The target is an AP2 domain-containing protein from Enterobacteriaceae: MTNSESDLLLESRKRRLKPRQLCYGIGKNDAEFCIQLKIDGKCFQHRGYKTWKNIIQRCYSEESILKFPTYASCSVTGEWLNFSGFFKWWKANFREGWVVDKDLLHPGNKIYSPEHCLNVPEALNNFVISREAKRGNSTIGTAFDDRLGMYRASISLGKGRKQHLGTHKTEEEAYAAWLNAKLKLAEQFKPICDEIHPQLYDSLLTKIRSIK

The starting design is a 93-residue minibinder: QTAEELKAEAKKAVEEFAASGGSEEDARKFFREIRKILYELVDVDEEAAYELYYELLKFLKKLAKETGNKAVKKLLSDYQDDDDPEAFINYLD

A model of the two together, with the target as the first chain:
């Protein structure tokens, strides 16, 4: 059974009993349908519920905040503290292979809400993920080559592939090569960005220019 | 059947299962009895059904921890601990 088929089956099953405990002390699961069921020894959980619970966990779980301190300032609007409020938005905006994003259109936004969140293709979301903590002291897309005394520039093309962008005398020049290549790669997303929101592509470019 | 009668049936079923060897067969019989009682209780006294559900869940978690009962452990793992009493009742089958 596909994920789409299981979501629809769950949505069709009226629930007589609702949970009384809050998810992570704050999220109310007020769905009118069962959010999970077991078929042939396999458990299926509604993807809208899973998405909602992950957002609540991200913002309010002490374990999550300790692991990812940047989530400490994140929150969920009052309407979305109830699953039914989130589900209304999710059902209206859901597409296969798309994910919820809170800050691509609104850089720096910390609030999950219907006004600020978009559904975007997972590929677009992955394209803009920053991993500054894992790069250490290096600027994105750059690495010092001790043999040459120079900086190599490279860019990920996805699926473990990389493109070499040459060697450069300075880290700033290597970064500029990466930035130019990243902005060119971003062009593949212009049609879908324009379909989603007229300002989204420009926000994507702005976000790319802010990555260091 | 009244809410008091259903609660008494549930209490008796819990006591019998706790006193049993806790075999898979005993667990399945217990789960079928409890599932029936919970569904009937929802129609008669919804608040009592919630009380029974949470007491049952507490009892089963304690039993799994103390005895390692395989049927109870499997039920609890399948439930995924997402606090959905309707889904839990369906897992008792």
């Amino acid at each position: 059974m596909t994920n789409s088929e299981s979501d629809l089956l769950l949505e069709s099953r009226k629930r007589r009993l609702k949970p009384r405990q809050l998810c992570y002390g704050i999220g109310k699961n007020d769905a009118e349908f069962c959010i999970q069921l077991k078929i042939d020894g396999k458990c299926f959980q509604h993807r809208g519920y899973k998405t909602w619970k992950n957002i609540i966990q991200r913002c309010y779980s002490e374990e999550s905040i300790l692991k990812f301190p940047t989530y400490a300032s994140c929150s969920v609007t009052g309407e979305w503290l109830n699953f039914s409020g989130f589900f209304k938005w999710w059902k209206a905006n859901f597409r296969e292979g798309w994910v919820v994003d809170k800050d691509l259109l609104h850089p720096g936004n910390k609030i999950y809400s219907p006004e600020h969140c978009l559904n975007v293709p997972e590929a677009l979301n992955n394209f803009v993920i920053s991993r500054e903590a894992k790069r250490g002291n290096s600027t994105i897309g750059t690495a010092f080559d001790d043999r040459l005394g120079m900086y190599r520039a490279s860019i990920s093309l996805g699926k473990g592939r990389k493109q070499h962008l040459g060697t450069h005398k300075t880290e700033e020049e290597a970064y500029a090569a990466w930035l130019n290549a990243k902005l060119k790669l971003a062009e593949q997303f212009k049609p879908i960005c324009d379909e989603i929101h007229p300002q989204l592509y420009d926000s994507l470019l702005t976000k790319i220019r802010s990555i260091k | 059947q009244t809410a008091e009668e259903l609660k008494a049936e549930a209490k008796k079923a819990v006591e019998e299962f706790a006193a049993s060897g806790g075999s898979e067969e005993d667990a399945r019989k217990f789960f079928r009895e409890i599932r029936k009682i919970l569904y009937e209780l929802v129609d008669v006294d919804e608040e009592a059904a919630y009380e029974l559900y949470y007491e049952l869940l507490k009892f089963l978690k304690k039993l799994a921890k103390e005895t390692g009962n395989k049927a109870v452990k499997k039920l609890l793992s399948d439930y995924q601990d997402d606090d959905d009493p309707e889904a839990f009742i369906n897992y008792l089958d």

The site centers on a basic target loop running from R15 to Q21. It also takes in N29, C34 and I35, strand residues Q36, L37, K38, C43 and Q45, and helix residues Y49 and K53. The binder's second and third helices meet the loop, while its fourth and fifth helices, with the acidic turn between them, span loop and strands. Every structure and every effect on binding here is a computer prediction, not a measurement.

The first candidate, Y91->M in the binder's fifth helix, is predicted to bind better. Tyrosine packs on target L37 and K38, and methionine keeps both while adding Q36. A flexible chain plausibly fits this strand better than a rigid ring, though contacts also shift elsewhere. This becomes the working design.

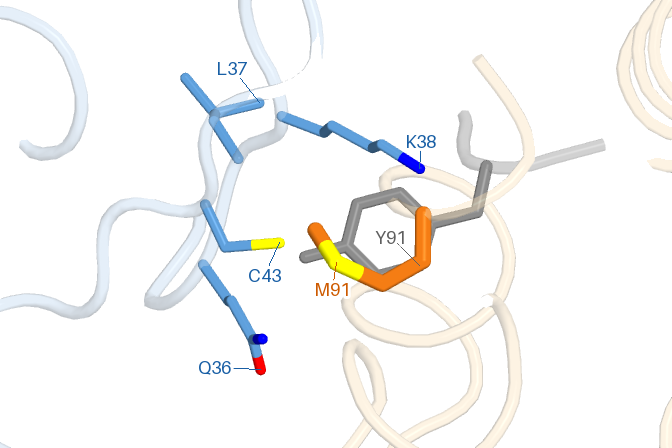
Y91->M beside target Q36, L37, K38 and C43, with the old side chain gray, the new one orange and target residues blue. Here and below, any dashes link polar atoms that lie close in one sampled model; the text counts only contacts that most of the models share.

D93->E, at the binder's C-terminus, leaves predicted binding about the same. Aspartate only grazes target K38, whereas the longer glutamate rests against it. That extra contact brings no evident gain, and D93 stays.

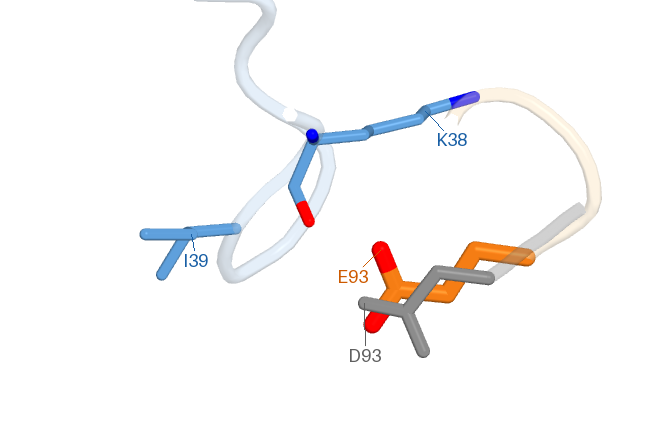
D93->E near target K38 and I39.

Y50->L in the third helix also makes little predicted difference. Tyrosine lies against target L17 and R20 and hydrogen-bonds to the K18 backbone. Leucine keeps only R20, but binder Y54 picks up contacts with R20 and Q21, which may compensate. The working design keeps Y50.

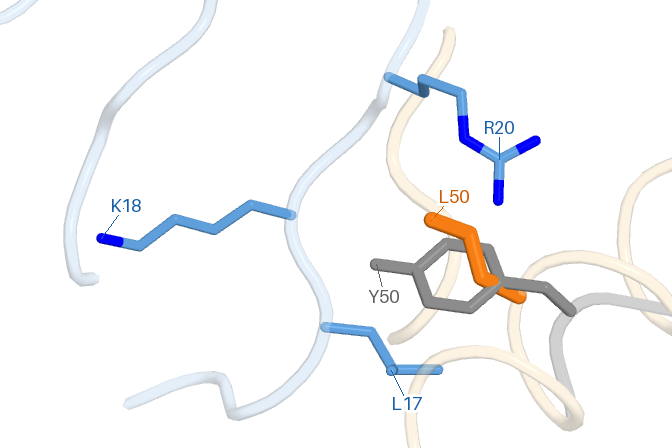
Y50->L with target L17, K18 and R20.

D78->W in the fourth helix is predicted to bind far worse. Aspartate forms a salt bridge with target K38, touches C43 and makes a backbone hydrogen bond to Q36. Tryptophan merely leans on K38. Its bulky double ring may keep this part of the binder from seating against the strands, and it is discarded.

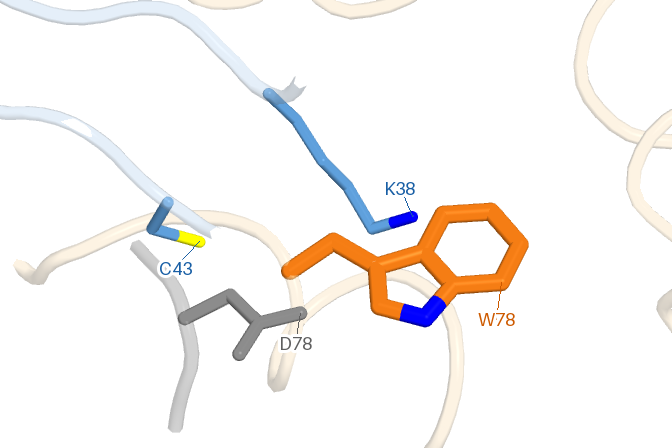
D78->W beside target K38 and C43.

The next candidate pairs Y39->E in the second helix with E86->D in the fifth, and is predicted to bind better. Y39 packs on target R16 and makes a backbone hydrogen bond to it, whereas E39 forms a salt bridge. At 86, aspartate gives up glutamate's contacts with target L17 and C34, keeps the hydrogen bond to the R16 backbone, packs on R15 and adds its own salt bridge to R16.

Binder D43 loses its bridge to that arginine, while binder N90 gains a hydrogen bond to it. Placing carboxylates around R16 is a plausible source of the gain, though neither mutation can be credited alone. Both enter the working design.

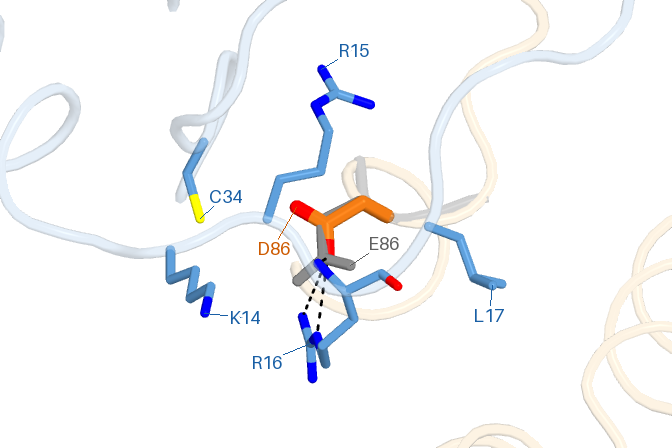
E86->D with target K14, R15, R16, L17 and C34.

Y54->R with D78->E leaves predicted binding essentially level. Position 54, in the third helix, only brushes target R20 and Q21 with either side chain. E78 preserves the aspartate's links to Q36, K38 and C43, so there is little change in chemistry at the interface. Neither is kept.

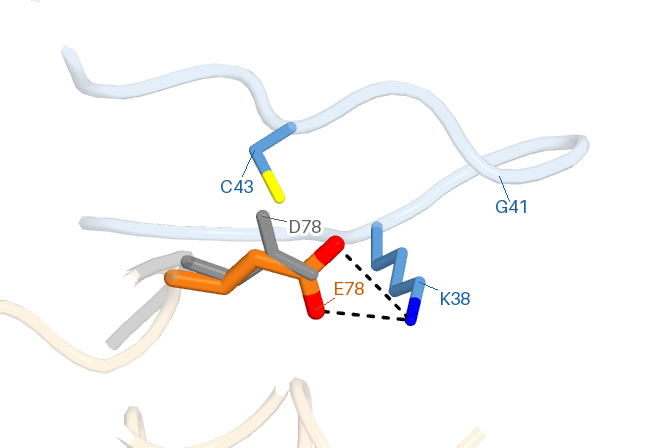
D78->E near target K38, G41 and C43.

V42->W in the second helix is expected to hurt. Valine packs on target L17, and tryptophan touches both L17 and R16. The added contact does not explain the setback, although a large ring could crowd the charged groups around R16. Valine remains.

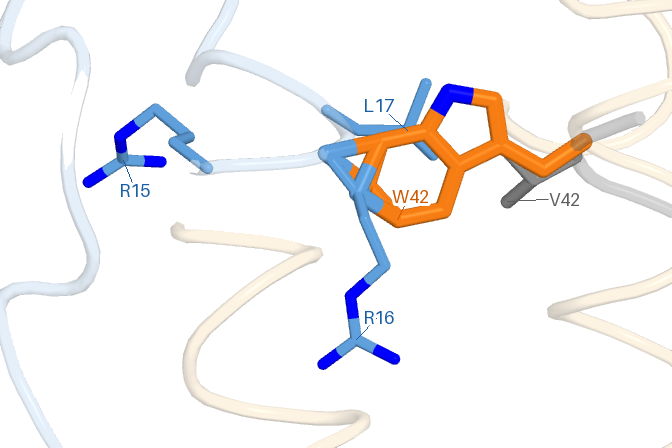
V42->W against target R15, R16 and L17.

D84->S together with D86->R is predicted to bind far worse, and the binder can no longer be placed reliably. In the working design, D84 sits in the acidic turn, where it forms a salt bridge with target R15, packs on P19 and hydrogen-bonds to N29. The pair removes two negative charges and puts a positive one where target R15 and R16 lie. Lost attraction and new repulsion are likely causes, but their shares are unknown. Both aspartates stay.

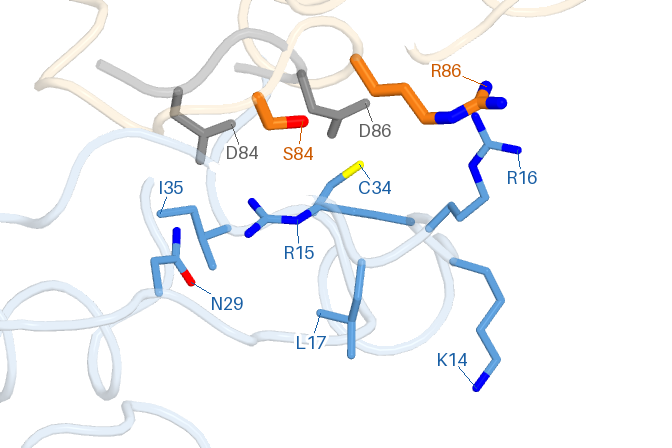
D84->S and D86->R with target K14, R15, R16, L17, N29, C34 and I35.

D86->N alone is expected to hurt. Asparagine is nearly the same shape as aspartate and still touches target R15 and hydrogen-bonds to the R16 backbone, but it cannot form the salt bridge. Binder E39 and N90 also lose their bonds to R16, while D43 regains its bridge. This suggests that the charge at 86 helps organize the surroundings of the arginine, and D86 is retained.

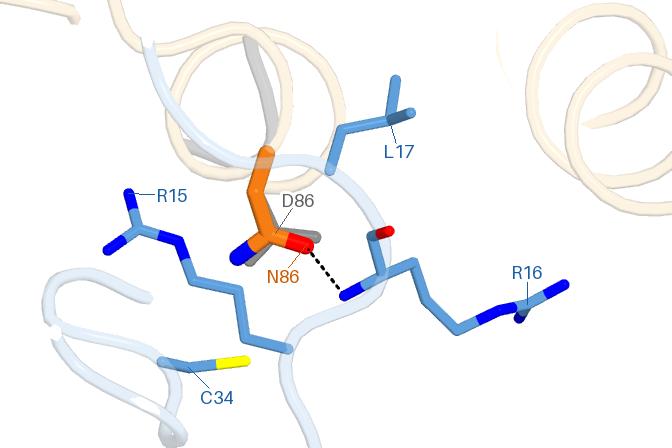
D86->N beside target R15, R16, L17 and C34.

With D78->Y, predicted binding hardly moves. Tyrosine loses the salt bridge to target K38 but keeps the C43 contact and the backbone hydrogen bond to Q36, while binder D83 gains hydrogen bonds to the target loop. So 78 apparently need not be acidic, and unlike tryptophan, this ring leaves the binder seated. The working design is unchanged.

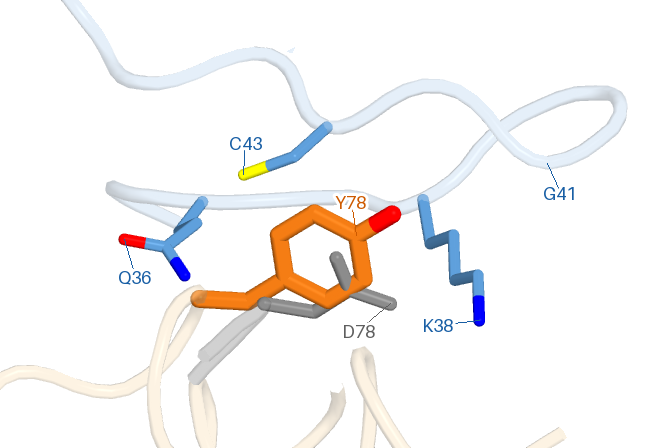
D78->Y with target Q36, K38, G41 and C43.

Combining D84->T and D93->R is predicted to bind far worse, with no trustworthy arrangement of the complex. Threonine cannot reproduce the salt bridge to target R15, and arginine brings positive charge to a terminus near target K38. Since D93 makes so little contact, losing D84 is the likelier cause, but it is not tested alone. The pair is dropped.

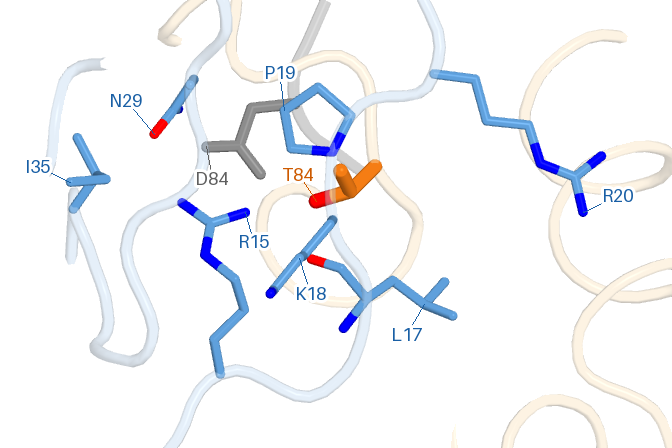
D84->T, laid onto the working design's pose, with target R15, L17, K18, P19, R20, N29 and I35.

E46->V with Y50->F, both in the third helix, has no clear predicted effect. E46 packs on target L17, whereas valine only skims L17 and R20. Phenylalanine keeps tyrosine's packing on those two residues but lacks the hydroxyl that bonds to the K18 backbone. As with leucine, that bond appears dispensable. Neither mutation is adopted.

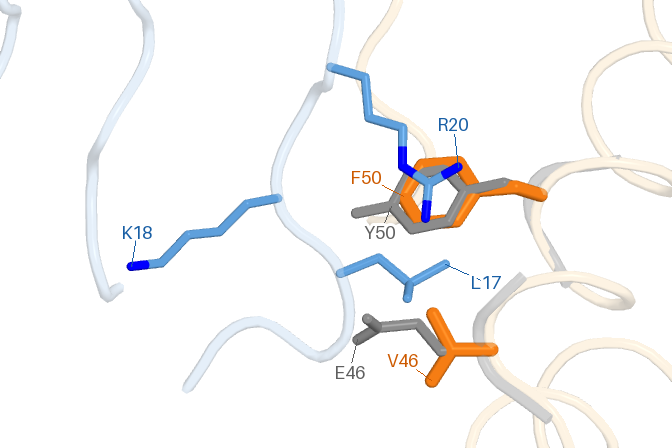
E46->V and Y50->F near target L17, K18 and R20.

The candidate carrying D78->F and N90->Y is predicted to bind worse. F78 keeps only the contact with target C43. In the fifth helix, N90 hydrogen-bonds to target R16 and the Q36 backbone; tyrosine trades these for a bond to R13 and packing on R13 and C34, while still touching L37. Both positions thus lose their bonds to Q36, which may matter, but either mutation could be responsible. Both are set aside.

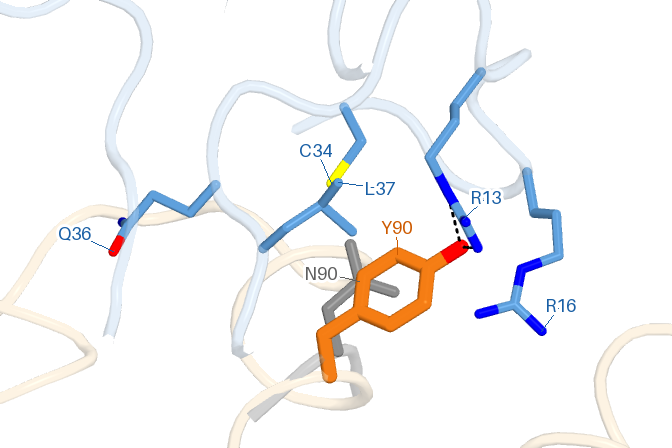
N90->Y with target R13, R16, C34, Q36 and L37.

E47->N in the third helix is predicted to be roughly neutral. The salt bridge to target R20 becomes a hydrogen bond, so an uncharged polar partner seems sufficient here, in contrast to position 86. E47 stays.

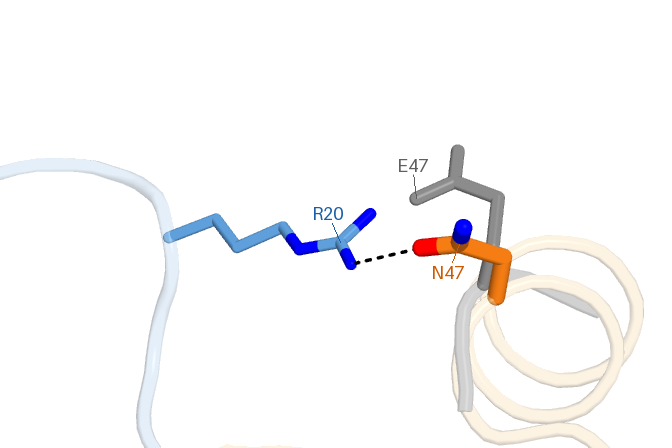
E47->N beside target R20.

P85->G, at the start of the fifth helix, is predicted to bind far worse and leaves the binder's placement uncertain. Proline packs on target L17 and K18, and its ring restricts the backbone between D84 and D86. Glycine probably costs both the packing and the rigidity that aims those aspartates, so proline is kept.

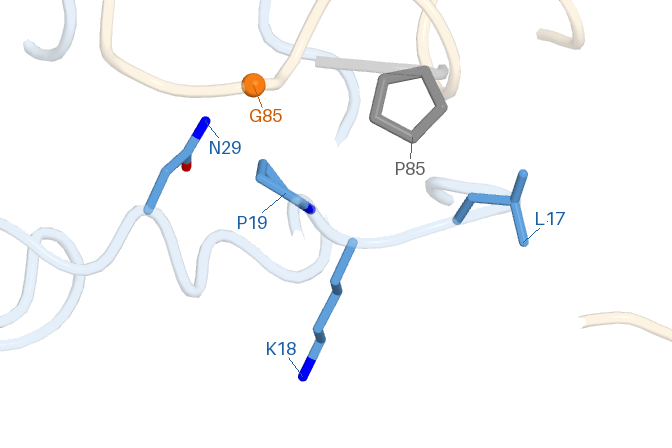
P85->G, laid onto the working design's pose, with target L17, K18, P19 and N29.

The best design overall carries Y39->E, E86->D and Y91->M. It is predicted to bind far better than the start, with a confidently modelled interface: QTAEELKAEAKKAVEEFAASGGSEEDARKFFREIRKILEELVDVDEEAAYELYYELLKFLKKLAKETGNKAVKKLLSDYQDDDDPDAFINMLD

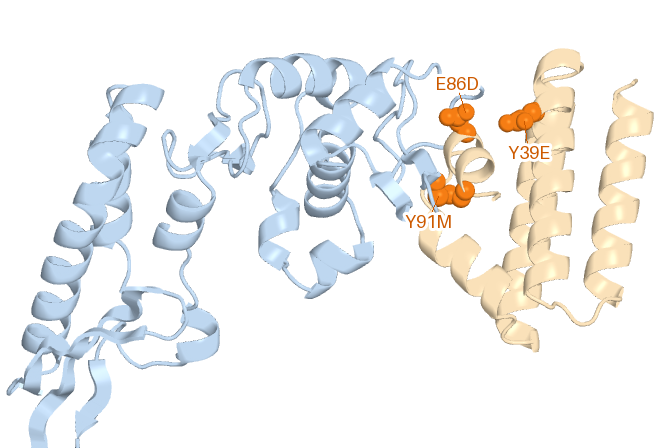
The final complex, with the target pale blue, the binder pale orange and side chains that differ from the start as orange spheres.

The predictions favor a binder that meets the target's basic loop with a firmly shaped acidic patch: D84 facing R15, P85 against L17 and K18, and D86 joining E39 around R16. The evidence is most direct for proline at 85 and negative charge at 86, while D84 and E39 are judged only through paired mutations. Along the target's strands, the predictions prefer flexible, hydrophobic methionine to tyrosine at binder position 91, and are consistent with keeping the hydrogen bonds from binder 78 and N90 to Q36.

Binder positions 46, 47, 50, 54 and 93 tolerate at least some substitutions, and 78 accepts an acid or tyrosine. The changes to avoid are tryptophan at 42 or 78, glycine at 85, and removing or reversing the negative charge that faces target R15 and R16.